A tyrosine side chain, standing on a β-strand beside an exposed sheet edge, was the landmark of this site on a Zn-ribbon domain-containing OB-fold protein from Bacillaceae. The binder was a 65-residue miniprotein. All structures here were computer models, and every effect on binding was predicted from them rather than measured.

Target sequence: MEYAYTMDPFPQQTKQFTKLYTYYDNLRNGNLTTTKCQNCENISYPVKSVCPECLSDQFEWISLPHEGTIEAFTIQEIGIPAGYSGPLIFALVNVGPIRMYTQIVNSQIEDIEINKKVTLHVLKVPDSPFSKDRVLPTFQLI

Starting binder: GRIYKYRFFLTKENAEELKRLLERGERDVDFPILKMLLIALDFAESVKFYFENGQYVVEVIVKDN

That tyrosine was target Y101, and the binder's second helix lay against it through P32, I33 and M36. The binder's first strand ran along the sheet edge, with K5, R7 and F9 making backbone hydrogen bonds to the stretch from target F73 to I78. Each variant was made from the best design so far, called the template, and compared with it.

The first variant combined K5→T and R7→Y. Both original side chains formed salt bridges with target E77, and K5 also rested against I78. Predicted affinity decreased sharply. The variant could not be placed reliably on the target, so its contacts were unknown. Removing both positive charges beside E77 was a plausible cause, but the mutations could not be judged separately.

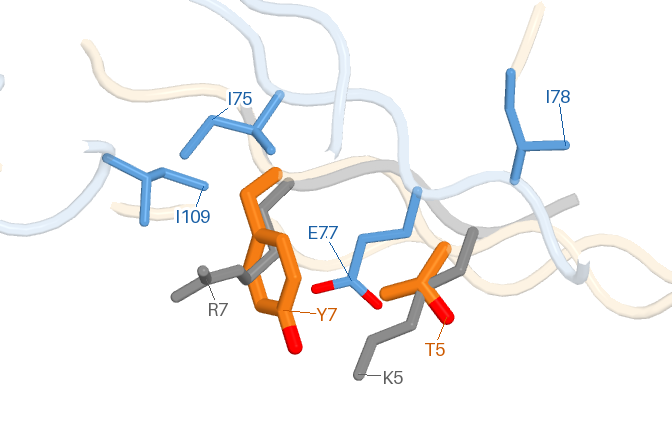
K5→T and R7→Y near target I75, E77 and I78, with old side chains in gray, new ones in orange and target residues in blue. In every panel, a dashed line is a polar contact in that particular model; the description keeps to bonds found in a majority of the models.

K5→R changed only the lysine that met target E77 and I78. It was predicted to impair binding, and again no dependable model of the complex emerged. Arginine kept the charge, so this position may also have depended on lysine's slimmer shape.

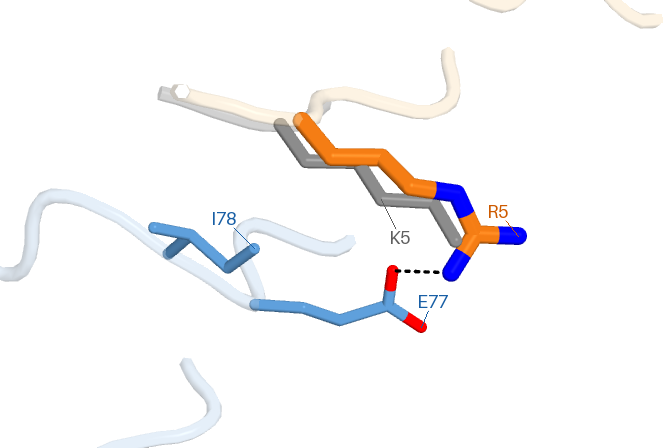
K5→R beside target E77 and I78.

Next came R7→K with F9→L. R7 reached target E77, while the ring of F9 lay against F73 and I75. The result was a large decrease in predicted affinity, with the binder's position left uncertain. Leucine may have covered that hydrophobic surface less well than phenylalanine, although the pair did not isolate it.

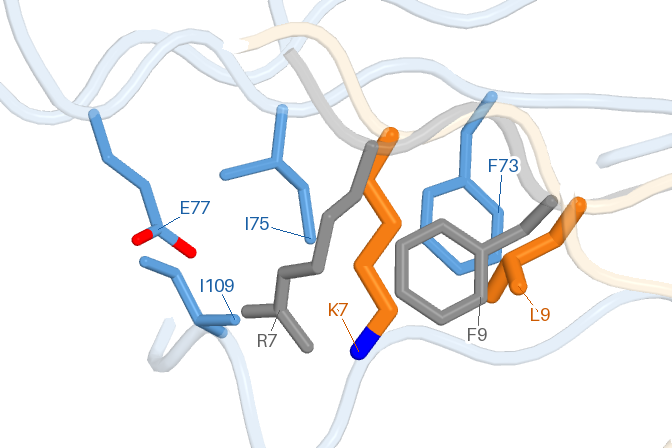
R7→K and F9→L with target F73, I75 and E77.

F31→W and N53→W altered two binder loops. F31 touched target E71, L92 and R99, and N53 hydrogen-bonded to E113. Together they were predicted to impair binding severely. No trustworthy arrangement was found, so crowding by the bulky indole rings remained only a guess, and the starting design was still the template.

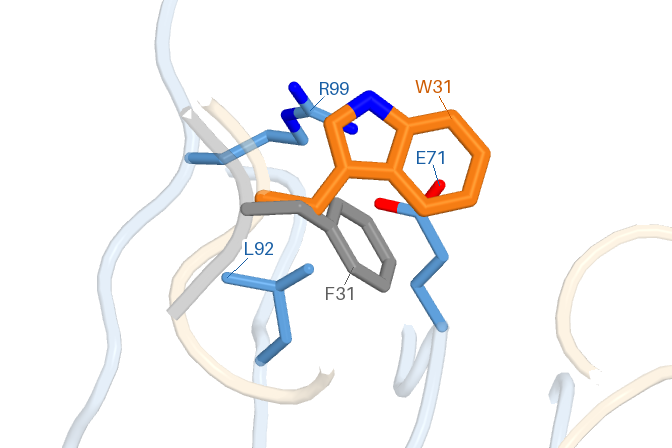
F31→W near target E71, L92 and R99.

Y6→F was paired with N14→L. Y6 lay against target T74 and Q76, while N14, in the first helix, only grazed E71 and A72. Predicted affinity increased, and this variant became the template. The new side chains touched the same residues as the old, and binder P32 lost contact with target L92, so the contacts did not explain the gain. Both mutations removed polar groups, which might have lowered the cost of excluding water.

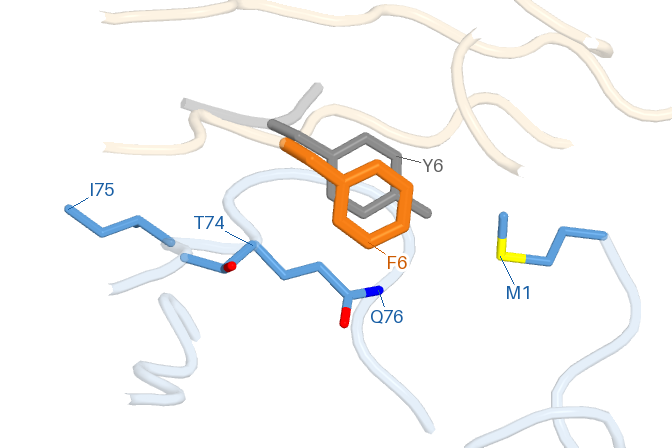
Y6→F beside target T74, I75 and Q76.

M36→H replaced a methionine in the second helix that, in this template, merely brushed target Y101. The mutation was predicted to improve binding and was carried forward. H36 both leaned against the tyrosine and hydrogen-bonded to it. A compact ring with polar nitrogens probably suited a partner that was itself part ring and part hydroxyl. As the only mutation, it could take the credit.

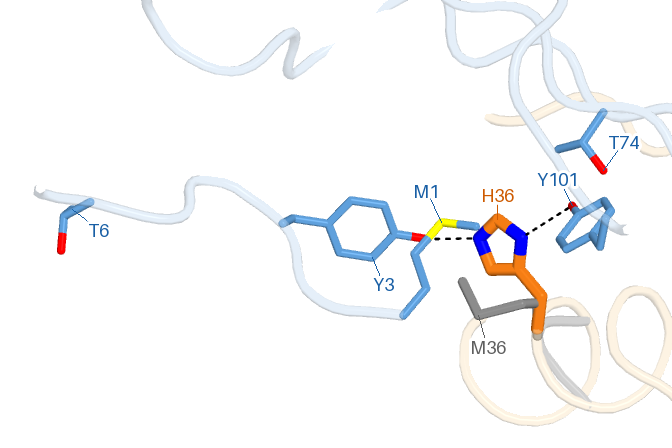
M36→H with target T74 and Y101.

K5→F and L10→W put aromatic rings on the first strand. K5 had its salt bridge with target E77 and its contact with I78, whereas L10 scarcely reached A72 and I114. Predicted affinity decreased steeply. F5 retained the backbone bonds and packing but could form no salt bridge, and W10 only skimmed I114. Elsewhere, binder E17 gained a salt bridge with target R99 and H36 reached F90, while binder Q55 lost its hydrogen bond to the I114 backbone. The loss of lysine may again have mattered, but the tryptophan could also have displaced the binder.

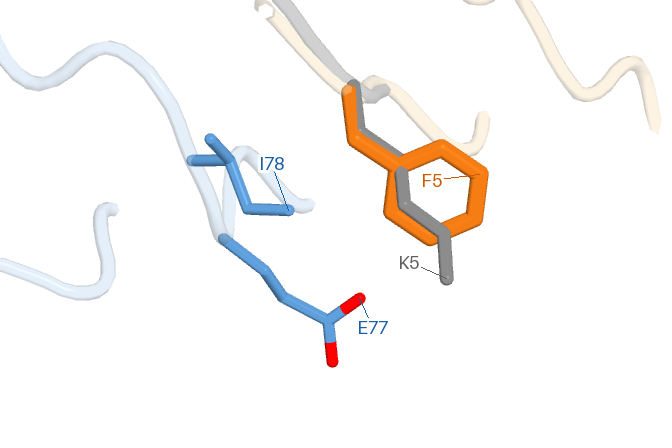
K5→F beside target E77 and I78.

In the next variant, F31→N accompanied L37→A. F31 rested on target L92 and R99, while L37, in the second helix, had no lasting contact with the target. The pair was predicted to improve binding and entered the template. N31 hardly touched the ring's former partners, and A37 stayed clear of the target. However, binder L14 now lay against target E71, and P32 regained L92. Smaller side chains may have let the helices settle closer, though either mutation could have been responsible.

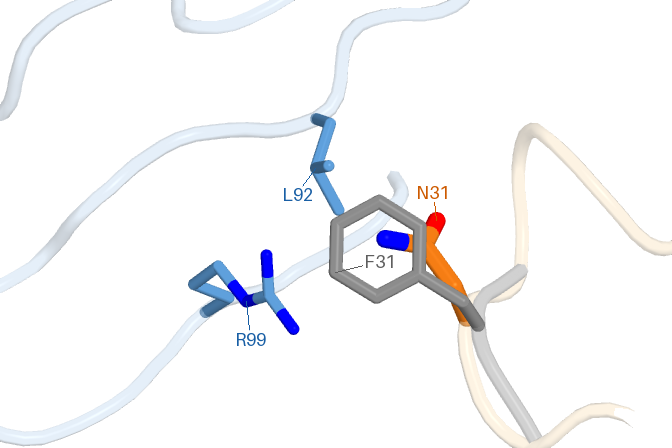
F31→N near target L92 and R99.

I3→A and L10→F changed a residue that lay on target I78 and one with only glancing contact to A72 and I114. Predicted affinity was essentially unchanged, and the template stayed. A3 gave up the I78 contact but made a backbone hydrogen bond to G79, while F10 remained as marginal as the leucine. One interaction may have offset the other at the start of the strand.

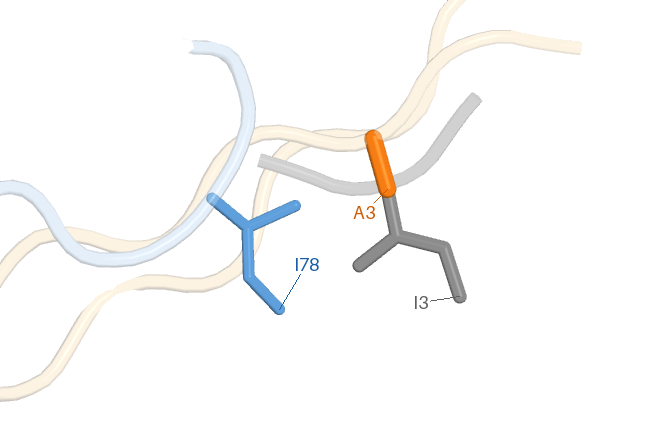
I3→A beside target I78.

R7→H with F9→M revisited the arginine paired with target E77 and the ring lying on F73 and I75. This combination was predicted to impair binding. Both backbone bonds survived, H7 made a hydrogen bond to E77 in place of the salt bridge, and M9 touched the same residues as F9. Binder Q55 gained contact with target F73, while L14 left E71. Flexible methionine may have been a poorer cover than a flat ring, but the histidine could have contributed.

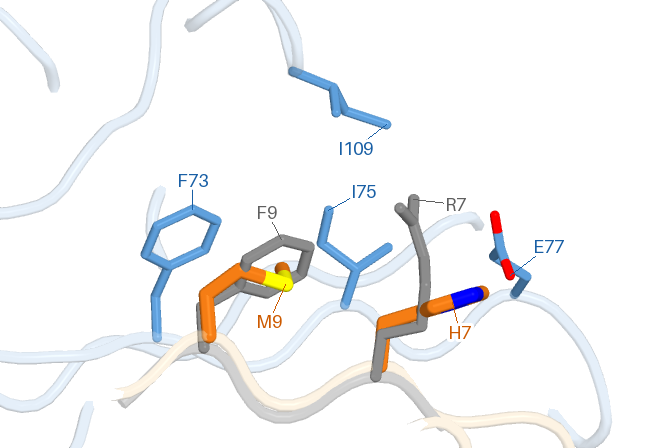
R7→H and F9→M with target F73, I75 and E77.

L10→I was a lone mutation of the leucine on the fringe of target A72 and I114. It left predicted affinity about where it was and was not adopted. I10 was equally peripheral, which probably explained the indifference. Binder L14 lost target E71 here too, suggesting that this contact counted for little by itself.

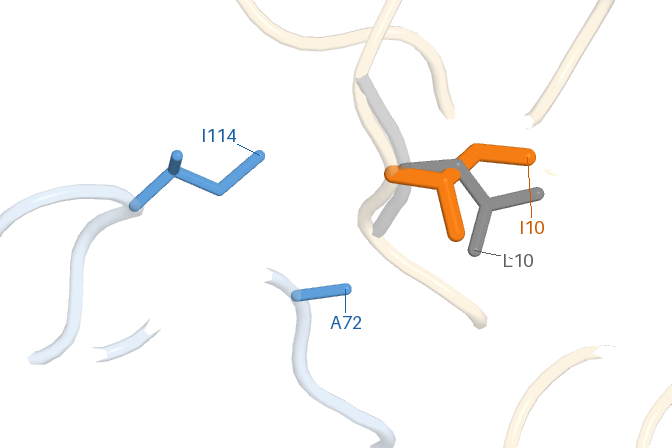
L10→I near target A72 and I114.

R7→Y and H36→M replaced the binder's partners for target E77 and Y101. Predicted affinity decreased. Y7 kept the backbone bond and lay against I75 and E77 without a salt bridge. M36 made no hydrogen bond and only brushed T74 and Y101, and L14 again left E71. Since histidine had earlier outperformed methionine here, position 36 was the likelier cause.

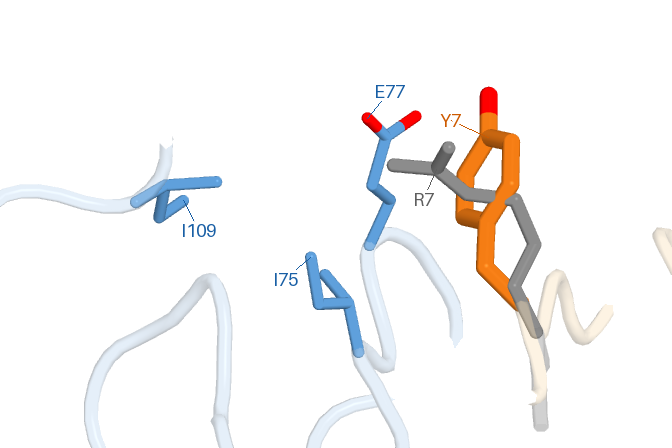
R7→Y with target I75, E77 and I109.

R7→Y was then combined with F6→Y, exchanging the salt bridge partner of target E77 and the ring that touched Q76. No appreciable change in binding was predicted, so neither mutation was kept. Y6 still touched Q76, while Y7 lay against I75 and E77 and hydrogen-bonded to the glutamate. Those contacts apparently could stand in for the salt bridge, at least with K5 still present.

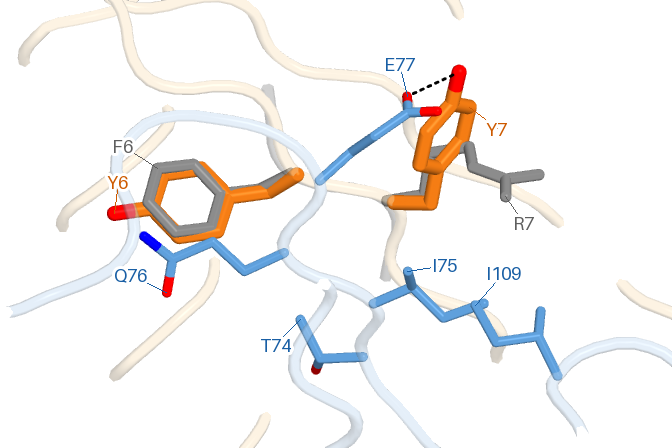
F6→Y and R7→Y along target T74, I75, Q76 and E77.

R7→K, this time alone, shortened the side chain that reached target E77. Predicted affinity held steady, and the template retained its arginine. K7 preserved both the salt bridge and the backbone bond to I75. This tolerance pointed to F9→L as the problem in the earlier pairing, with the caution that the template had since changed.

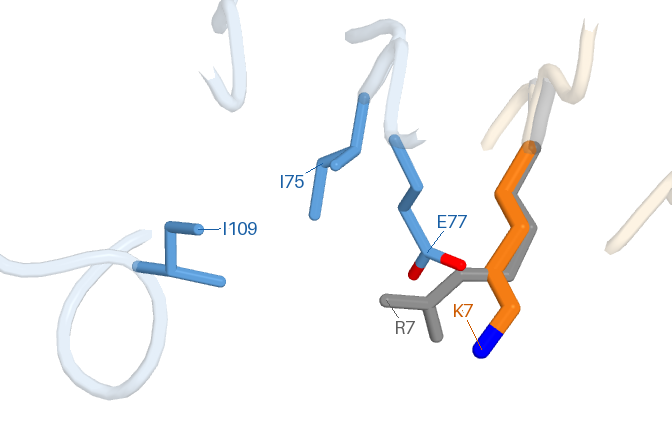
R7→K with target I75, E77 and I109.

H36→L placed a nonpolar side chain where histidine had packed against target Y101 and hydrogen-bonded to it. The mutation was predicted to impair binding. L36 made only faint contact with T74 and Y101. Binder N53 gained a hydrogen bond to target E113, and L14 lost E71. Like methionine, leucine seemed to lack both the shape and the polar group needed to engage the tyrosine.

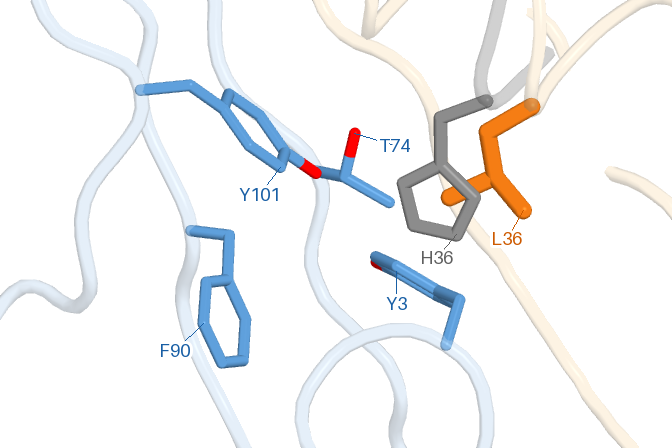
H36→L among target T74, F90 and Y101.

T11→M lengthened a loop residue that rested on target I114. A decrease in predicted affinity followed. M11 still touched I114 and also reached E71, which binder L14 no longer contacted. The longer nonpolar chain may have crowded the glutamate or shielded it from water, so added contact was not necessarily useful contact.

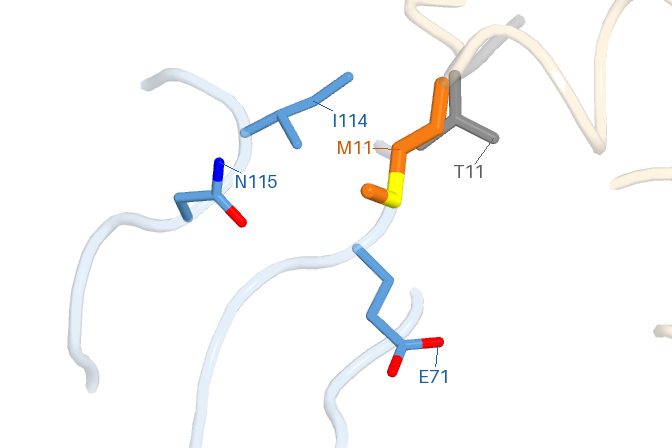
T11→M near target E71, I114 and N115.

I3→M and H36→R changed the residue on target I78 and the hydrogen-bond partner of Y101. Predicted affinity decreased greatly. Yet M3 kept I78 and added a backbone bond to G79, and R36 still touched Y101 and hydrogen-bonded to it. Only the contact between binder L14 and target E71 disappeared, so the contacts did not account for so large a loss. Confining a long, charged arginine may have been costly, but the methionine could not be excluded.

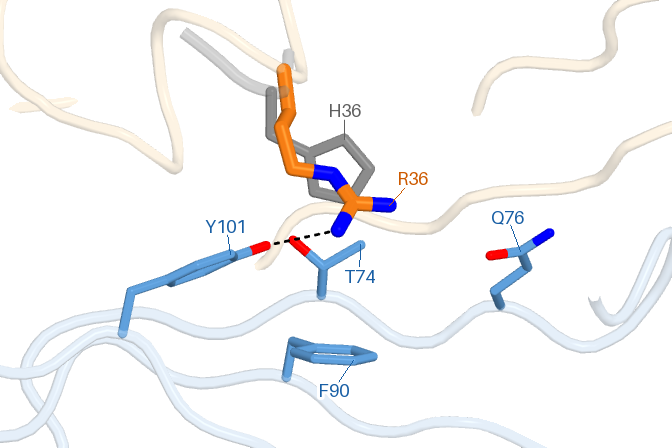
H36→R among target T74, Q76, F90 and Y101.

The best design overall was the template carrying Y6→F, N14→L, F31→N, M36→H and L37→A. Its modelled interface was confident, and its predicted affinity was far higher than that of the starting binder.

Final binder: GRIYKFRFFLTKELAEELKRLLERGERDVDNPILKHALIALDFAESVKFYFENGQYVVEVIVKDN

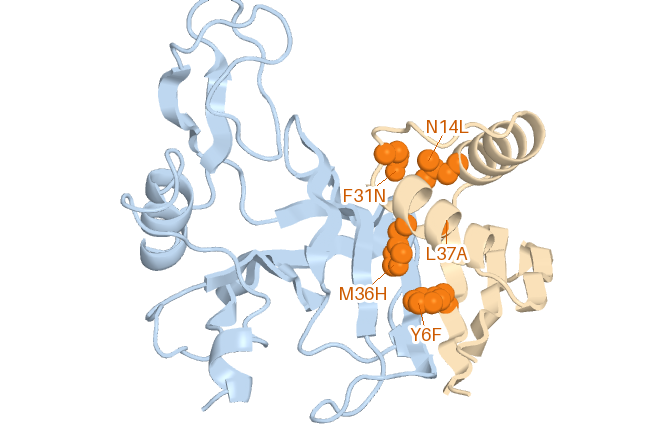
The whole final complex, with the target in pale blue, the binder in pale orange and side chains that differ from the start as orange spheres.

The predictions favored a binder that paired its first strand with target F73 to I78 through the backbones of positions 5, 7 and 9. Lysine was preferred at 5, although its salt bridge was absent from the final model, and phenylalanine at 9, over target F73 and I75. Much of that evidence came from paired mutations. Position 7 accepted arginine, lysine or, alongside Y6, a tyrosine that hydrogen-bonded to E77. At target Y101, the clearest preference was for histidine at 36, offering both a ring and a hydrogen bond, with P32 and I33 packing nearby.

Around that core, the models favored F6 together with L14, small residues at 31 and 37 taken together, and threonine at 11 against target I114. They argued against replacing K5 or F9, against leucine or methionine at 36, and against methionine at 11. Arginine at 36 and tryptophan at 10, 31 or 53 appeared only in paired variants with much lower predicted affinity, which made them choices to treat with caution.